# Mutating a nanobody against the P/Homo B domain of neuroendocrine convertase 1

The target is the P/Homo B domain of mouse neuroendocrine convertase 1.

Target sequence: NVPEKKECVVKDNNFEPRALKANGEVIVEIPTRACEGQENAIKSLEHVQFEATIEYSRRGDLHVTLTSAVGTSTVLLAERERDTSPNGFKNWDFMSVHTWGENPVGTWTLKITDMSGRMQNEGRIVNWKLILHGTSSQ

Starting nanobody, numbered sequentially along the chain: ELQLVESGGGLVQAGGSLTVSCAASGFTFSKSIMHWSRQAPGKERELVATIYPTGFAFYADTVKGRFTISRDNAKNTLYLQMNSLKPEDTAMYYCARPPDDDDSRLYWGQGTQVTVSG

A model of the two together, with the target as the first chain:
């Protein structure tokens, strides 16, 4: 009755941890063909998950945005002034339904910013994966 | 049972160096973030340093450049190398395991006293 739901995992096995910037931004470009040519190809999205490991001196100062291949932007994590934890995020799942119905093929953009004014903040994005959930049929 | 046991404190002259250690048991040390904190007489406890399982580390501004946190995952041991010690570094030093997804409690040991004279 309904299209079979599929999952395509987008990751970079060669990703080197990238330093984050106090009072700046880091942009990670994520090209994908959304498992084209495979059984689990995604042509129409239902939702996406973004899983990340981030080390940061004060994690509440981080703002994280994911922009889809067609330009839909989702705030995955907003600043949280009272969260002063130096413990980061370990394989933390961020989820969005804002891309429902989109074709995921193309370049997605992850943007991680710290606009707190705390010049001593430091950290890095260690790894990530983008999980596309949807269907292979239009 | 989770246990954290600090050792290696003592009396040191200003400008000197000292290493304190923390023996950990009762949890998977190699996958845990660990802290060193300190508490001077009449003051609140201060976070001194944080180290991730990867070895990536953060320091309080008051100790950056003078102190080095490290870990030996094979020995379940956390270290703090303290150089260029000042009288204001005098404190009880505590090893801590911060809350995580499996256990929301902060654990720390009895502490080890570091006293800097001069």

Every structure and every effect on binding described here is a computed prediction, not a measurement.

## The edge of CDR2 and the side of CDR1

F58I leaves predicted affinity about the same, so the starting design remains the incumbent. The CDR2 phenylalanine lies across target Y56, S57, E122 and G123, while the smaller isoleucine reaches only Y56 and S57. The ring's extra coverage apparently adds little.

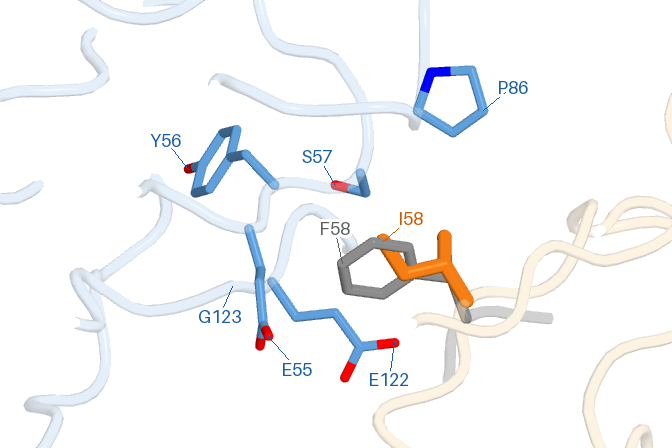
F58I, with the old side chain in gray, the new one in orange and target residues including Y56, S57 and E122 in blue. Each close-up shows one of several predicted models, with close polar atoms joined by dashes; some don't hold up in repeat predictions, and the text doesn't count them.

K31N slightly outperforms the start in silico and becomes the incumbent. This CDR1 residue only grazes target K90, before and after. Removing a positive charge near another lysine may ease a mild repulsion.

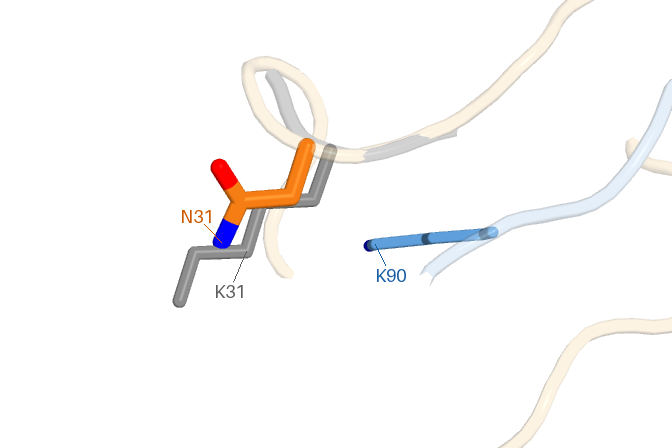
K31N beside target K90.

F58I, repeated on the N31 background, again makes no real difference to predicted affinity and is not kept. Here the ring touches target E55, Y56, S57, E122 and G123, and isoleucine retains just S57. Binder F56 picks up target E122, which may partly compensate.

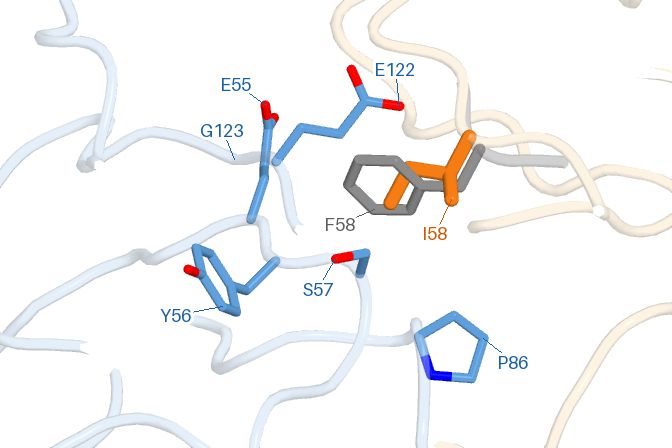
F58I with target E55, Y56, S57, P86, E122 and G123.

## The CDR1 and CDR2 face

H35S/F56K underperforms by a wide margin in silico and is discarded. In the incumbent, H35 of CDR1 hydrogen-bonds to target N87, and F56 of CDR2 rests against target E55, G123 and R124. The mutant cannot be placed reliably. Serine may be too short for the bond, and lysine lacks the ring's flat surface, but the effects cannot be separated.

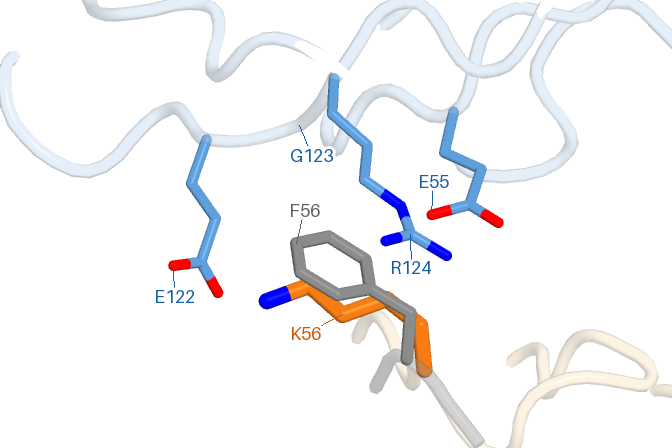
F56K with target E55, E122, G123 and R124.

With Y52R, predicted affinity falls steeply, and the incumbent stands. The CDR2 tyrosine sits against target E55 and N87 and hydrogen-bonds to the target backbone at Y56, P86 and G88. No trustworthy binding mode emerges with arginine. Despite the nearby acid, a flexible cation seems a poor substitute for the ring.

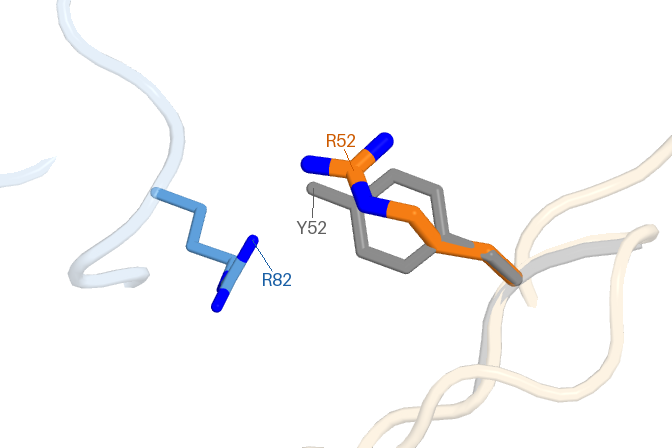
Y52R with target R82, the old binder laid onto the new pose.

H35P/F56Q also heavily underperforms in silico and is dropped. It replaces the histidine that bonds to target N87 and the ring that covers target E55, G123 and R124, leaving the pose uncertain. Proline cannot donate a hydrogen bond and may distort the strand, though glutamine could be at fault too.

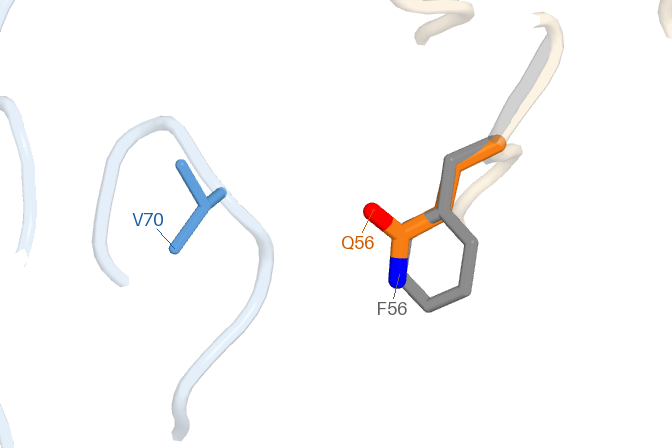
F56Q with target V70, the old binder superposed on the new pose.

N31Y holds predicted affinity roughly level, so N31 stays. A glancing contact with target K90 becomes a hydrogen bond from the binder's backbone. Such a bond needs no particular side chain, and the ring seems to bring nothing of its own.

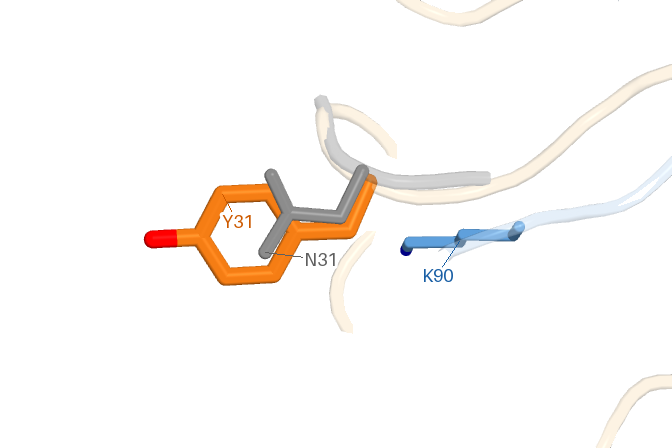
N31Y next to target K90.

## CDR3 and its neighbouring loops

F58I/S104D outperforms the incumbent in silico, and both mutations are carried forward. I58 keeps target Y56 and S57 but gives up E55, E122 and G123. Position 104, in CDR3, makes no consistent contact as either residue. Since F58I alone is neutral on this background, the gain points to S104D, by itself or in combination. Longer-range electrostatics could contribute, but the contacts offer no explanation.

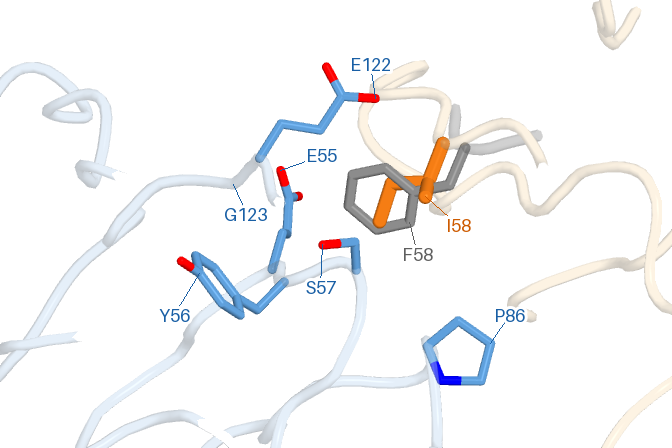
F58I among target residues including Y56, S57, E122 and G123.

Predicted affinity falls with D101Q, which is not kept. Both residues at this CDR3 position merely brush target K90, so the aspartate may supply an attraction that a neutral amide cannot. Binder T50 also loses touch with target P86, and binder I58 with target Y56.

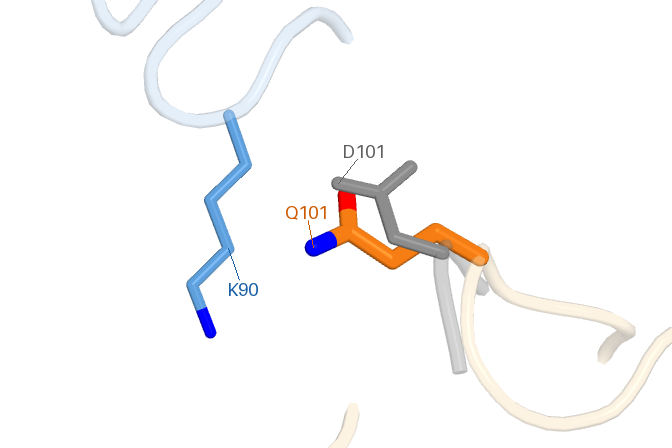
D101Q near target K90.

I33V/Y52F ties with the incumbent in silico and is set aside. The shorter V33 in CDR1 nearly lets go of target N87. F52 still lies against target E55 and N87 but, lacking the hydroxyl, loses the hydrogen bonds to the target backbone. This suggests the ring matters more than its hydroxyl, although new contacts, including a hydrogen bond from binder D61 to target Q120, may mask a cost.

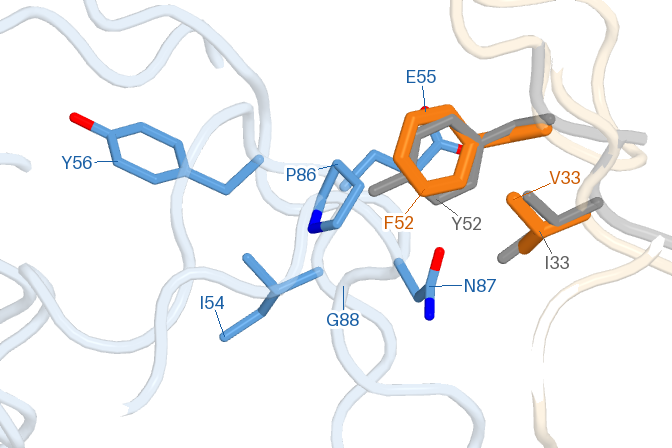
Y52F and I33V with target I54, E55, Y56, P86, N87 and G88.

With I33P/P99D, predicted affinity rises, making this mutant the incumbent. P33 sits against target N87 as isoleucine did, and position 99 in CDR3 has no stable contact either way. Nearby, binder H35 gains target P86 and binder D103 forms a salt bridge with target R59, while binder Y52 loses its bond to target G88. Adding one proline and removing another may reshape the loops, but neither mutation can be credited alone.

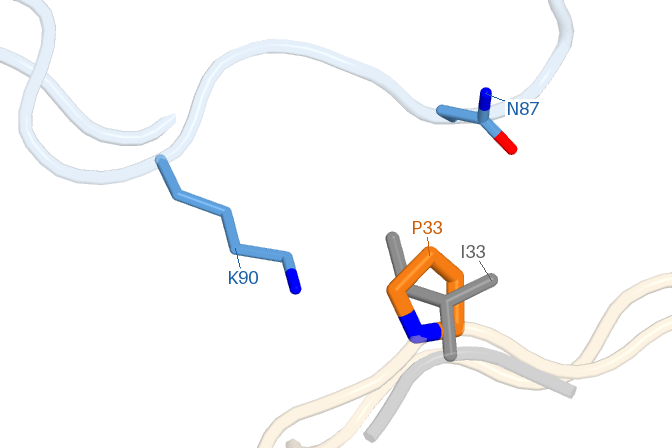
I33P with target N87 and K90.

A57I outperforms that design in silico and takes its place. Alanine at this CDR2 position has no regular contact, and isoleucine only just reaches target E122. The backbone of binder R105 gains a hydrogen bond to target N87, while salt bridges modelled in the incumbent, from binder K64 to target E122 and binder D104 to target R59, disappear. The contacts do not clearly explain the gain; a β-branched residue may steady the strand.

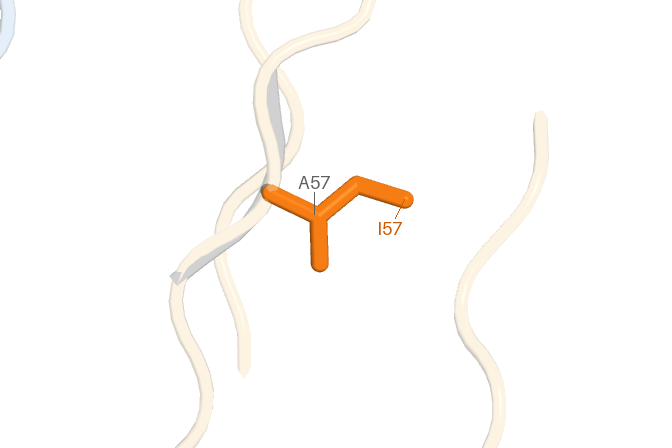
A57I, with no target residue close enough to be drawn.

R105L underperforms in silico, so the CDR3 arginine stays. Its backbone hydrogen bond to target N87 survives the swap. The mutant even gains salt bridges, from binder K64 to target E122 and from binder D104 to target R59 and R80. The contacts leave this loss unexplained, and extra salt bridges evidently do not guarantee a better prediction.

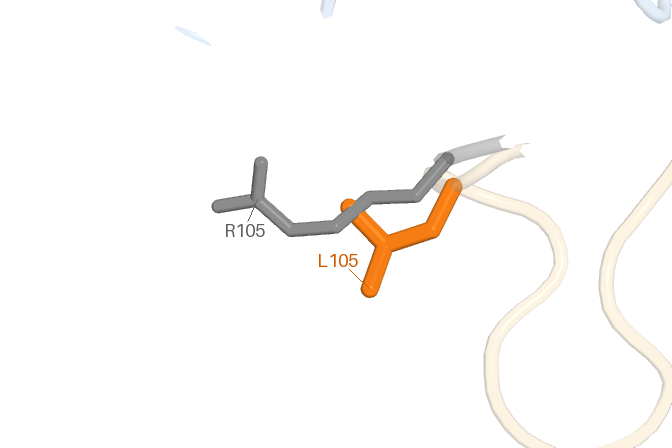
R105L, with no target residue near enough to show.

## Around target P86 and N87

Predicted affinity falls sharply for T50K/L106M, which is rejected. In the incumbent, T50 of CDR2 skims target P86 and L106 of CDR3 presses against it; the mutant has no dependable pose. A long, charged lysine probably fits badly beside this nonpolar ring, but the methionine may share the blame.

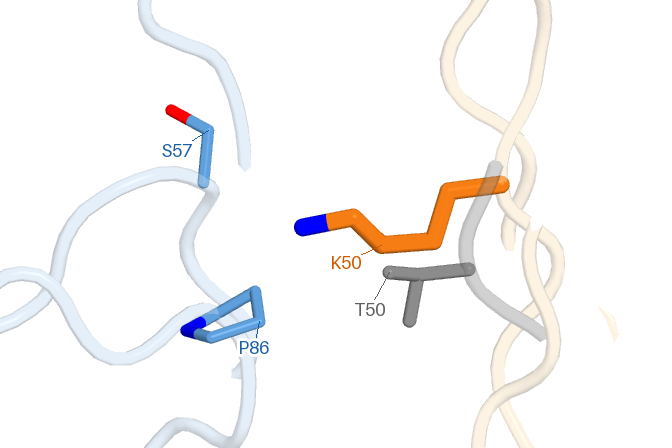
T50K with target S57 and P86.

Y52N/I58R greatly underperforms the incumbent in silico and goes no further. It removes the tyrosine that touches target E55 and bonds to the backbone of target Y56 and P86, along with the isoleucine against target S57 and E122. The new complex is too uncertain to interpret. The result fits a need for a ring at binder position 52, although R58 may also hurt.

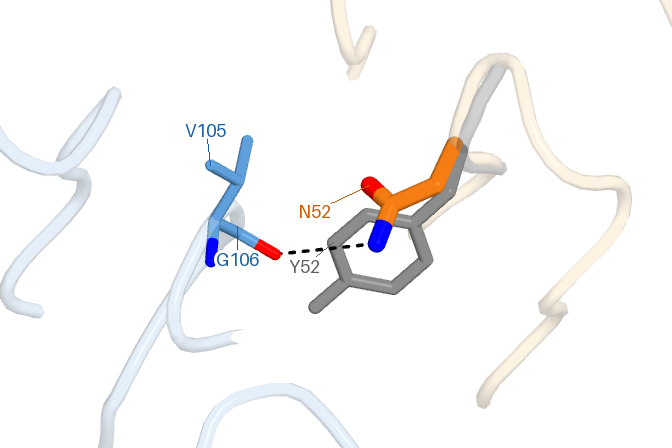
Y52N with target V105 and G106, the old binder overlaid on the new pose.

N31Y/H35M brings a large fall in predicted affinity and is dropped. In the incumbent, the backbone of N31 bonds to target K90, while H35 touches target P86 and bonds to target N87. The mutant's placement is unreliable. N31Y is neutral on an earlier background, so suspicion falls on methionine, which cannot reproduce the histidine's hydrogen bonding, though H35M is not tested alone.

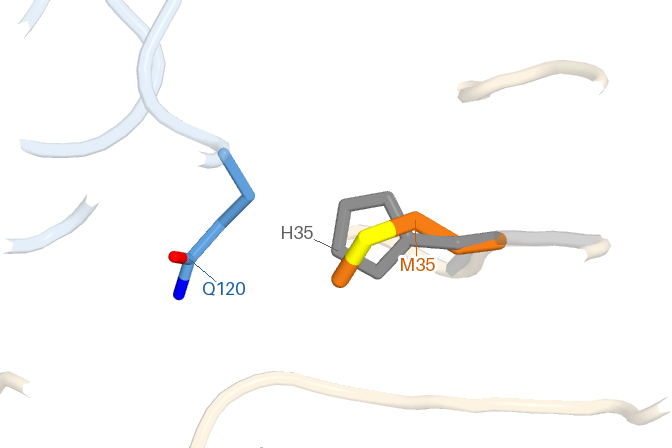
H35M with target Q120, the old binder laid onto the new pose.

## Around target E55, E122 and R124

T54D underperforms severely in silico, and threonine is retained. This CDR2 residue hydrogen-bonds to both target E55 and R124, as a hydroxyl can donate and accept. Aspartate forms a salt bridge with R124 but loses E55, which presumably repels it. The binder's Y52 bonds to the target backbone and its N31 bond to target K90 also vanish, suggesting a wider shift.

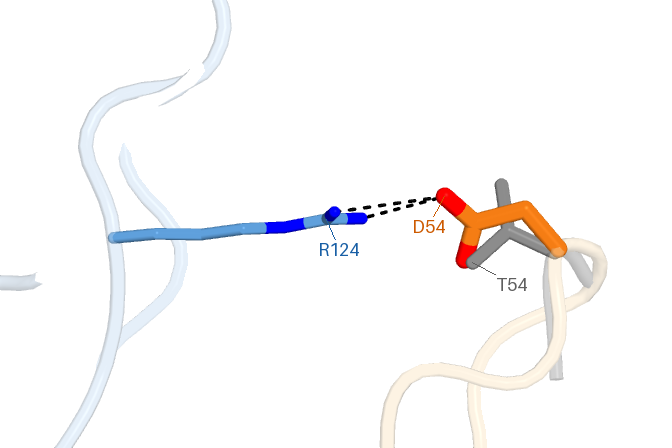
T54D with target R124, the old binder superposed on the new pose.

Predicted affinity falls with I58K, so isoleucine stays. Lysine keeps the contacts with target S57 and E122 and adds a hydrogen bond to the backbone of target Q120. However, binder F56 trades target E55 and R124 for E122, and binder N31 loses its bond to target K90. That rearrangement may cost more than the new bond returns.

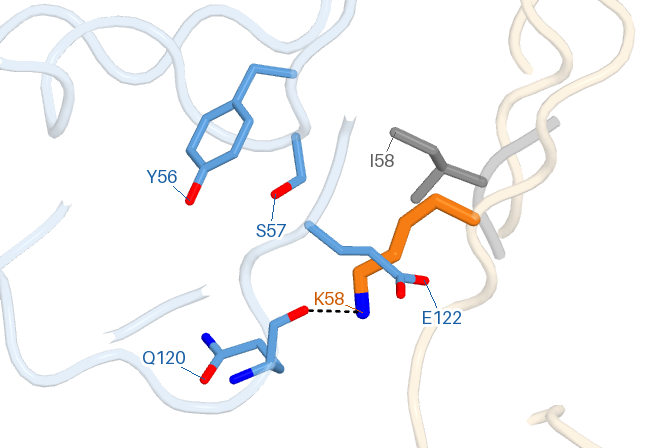
I58K with target Y56, S57, Q120 and E122.

## The whole interface

The best design carries K31N/I33P/A57I/F58I/P99D/S104D. It far outperforms the start in silico, and its interface is predicted with confidence.

Final sequence: ELQLVESGGGLVQAGGSLTVSCAASGFTFSNSPMHWSRQAPGKERELVATIYPTGFIIYADTVKGRFTISRDNAKNTLYLQMNSLKPEDTAMYYCARPDDDDDDRLYWGQGTQVTVSG

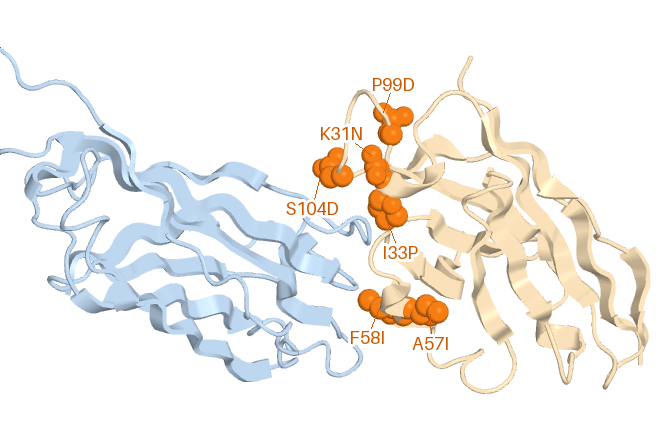
The final complex, with the target in pale blue, the binder in pale orange and side chains that differ from the start as orange spheres.

The predictions favor a binder that covers two target patches. Against target E55 to S57 and E122 to R124, they favor an aromatic ring at binder position 52, a neutral hydroxyl at 54 and a hydrophobic residue at 58, supported by isoleucine at 57. Around target P86 and N87, the best design uses nonpolar P33, L47, P98 and L106, plus hydrogen bonds from H35 and the CDR3 backbone. Binder H35 and F56 look worth keeping, though neither is mutated alone.

At the rim, the predictions favor an uncharged binder residue 31 near target K90 and an acidic CDR3 that keeps D101 and R105, with D103 paired to target R59. They disfavor an acid at binder position 54, loss of the ring at 52, and new positive charges in CDR2: every mutant with lysine or arginine at 50, 52, 56 or 58 loses predicted affinity, although several carry a second mutation.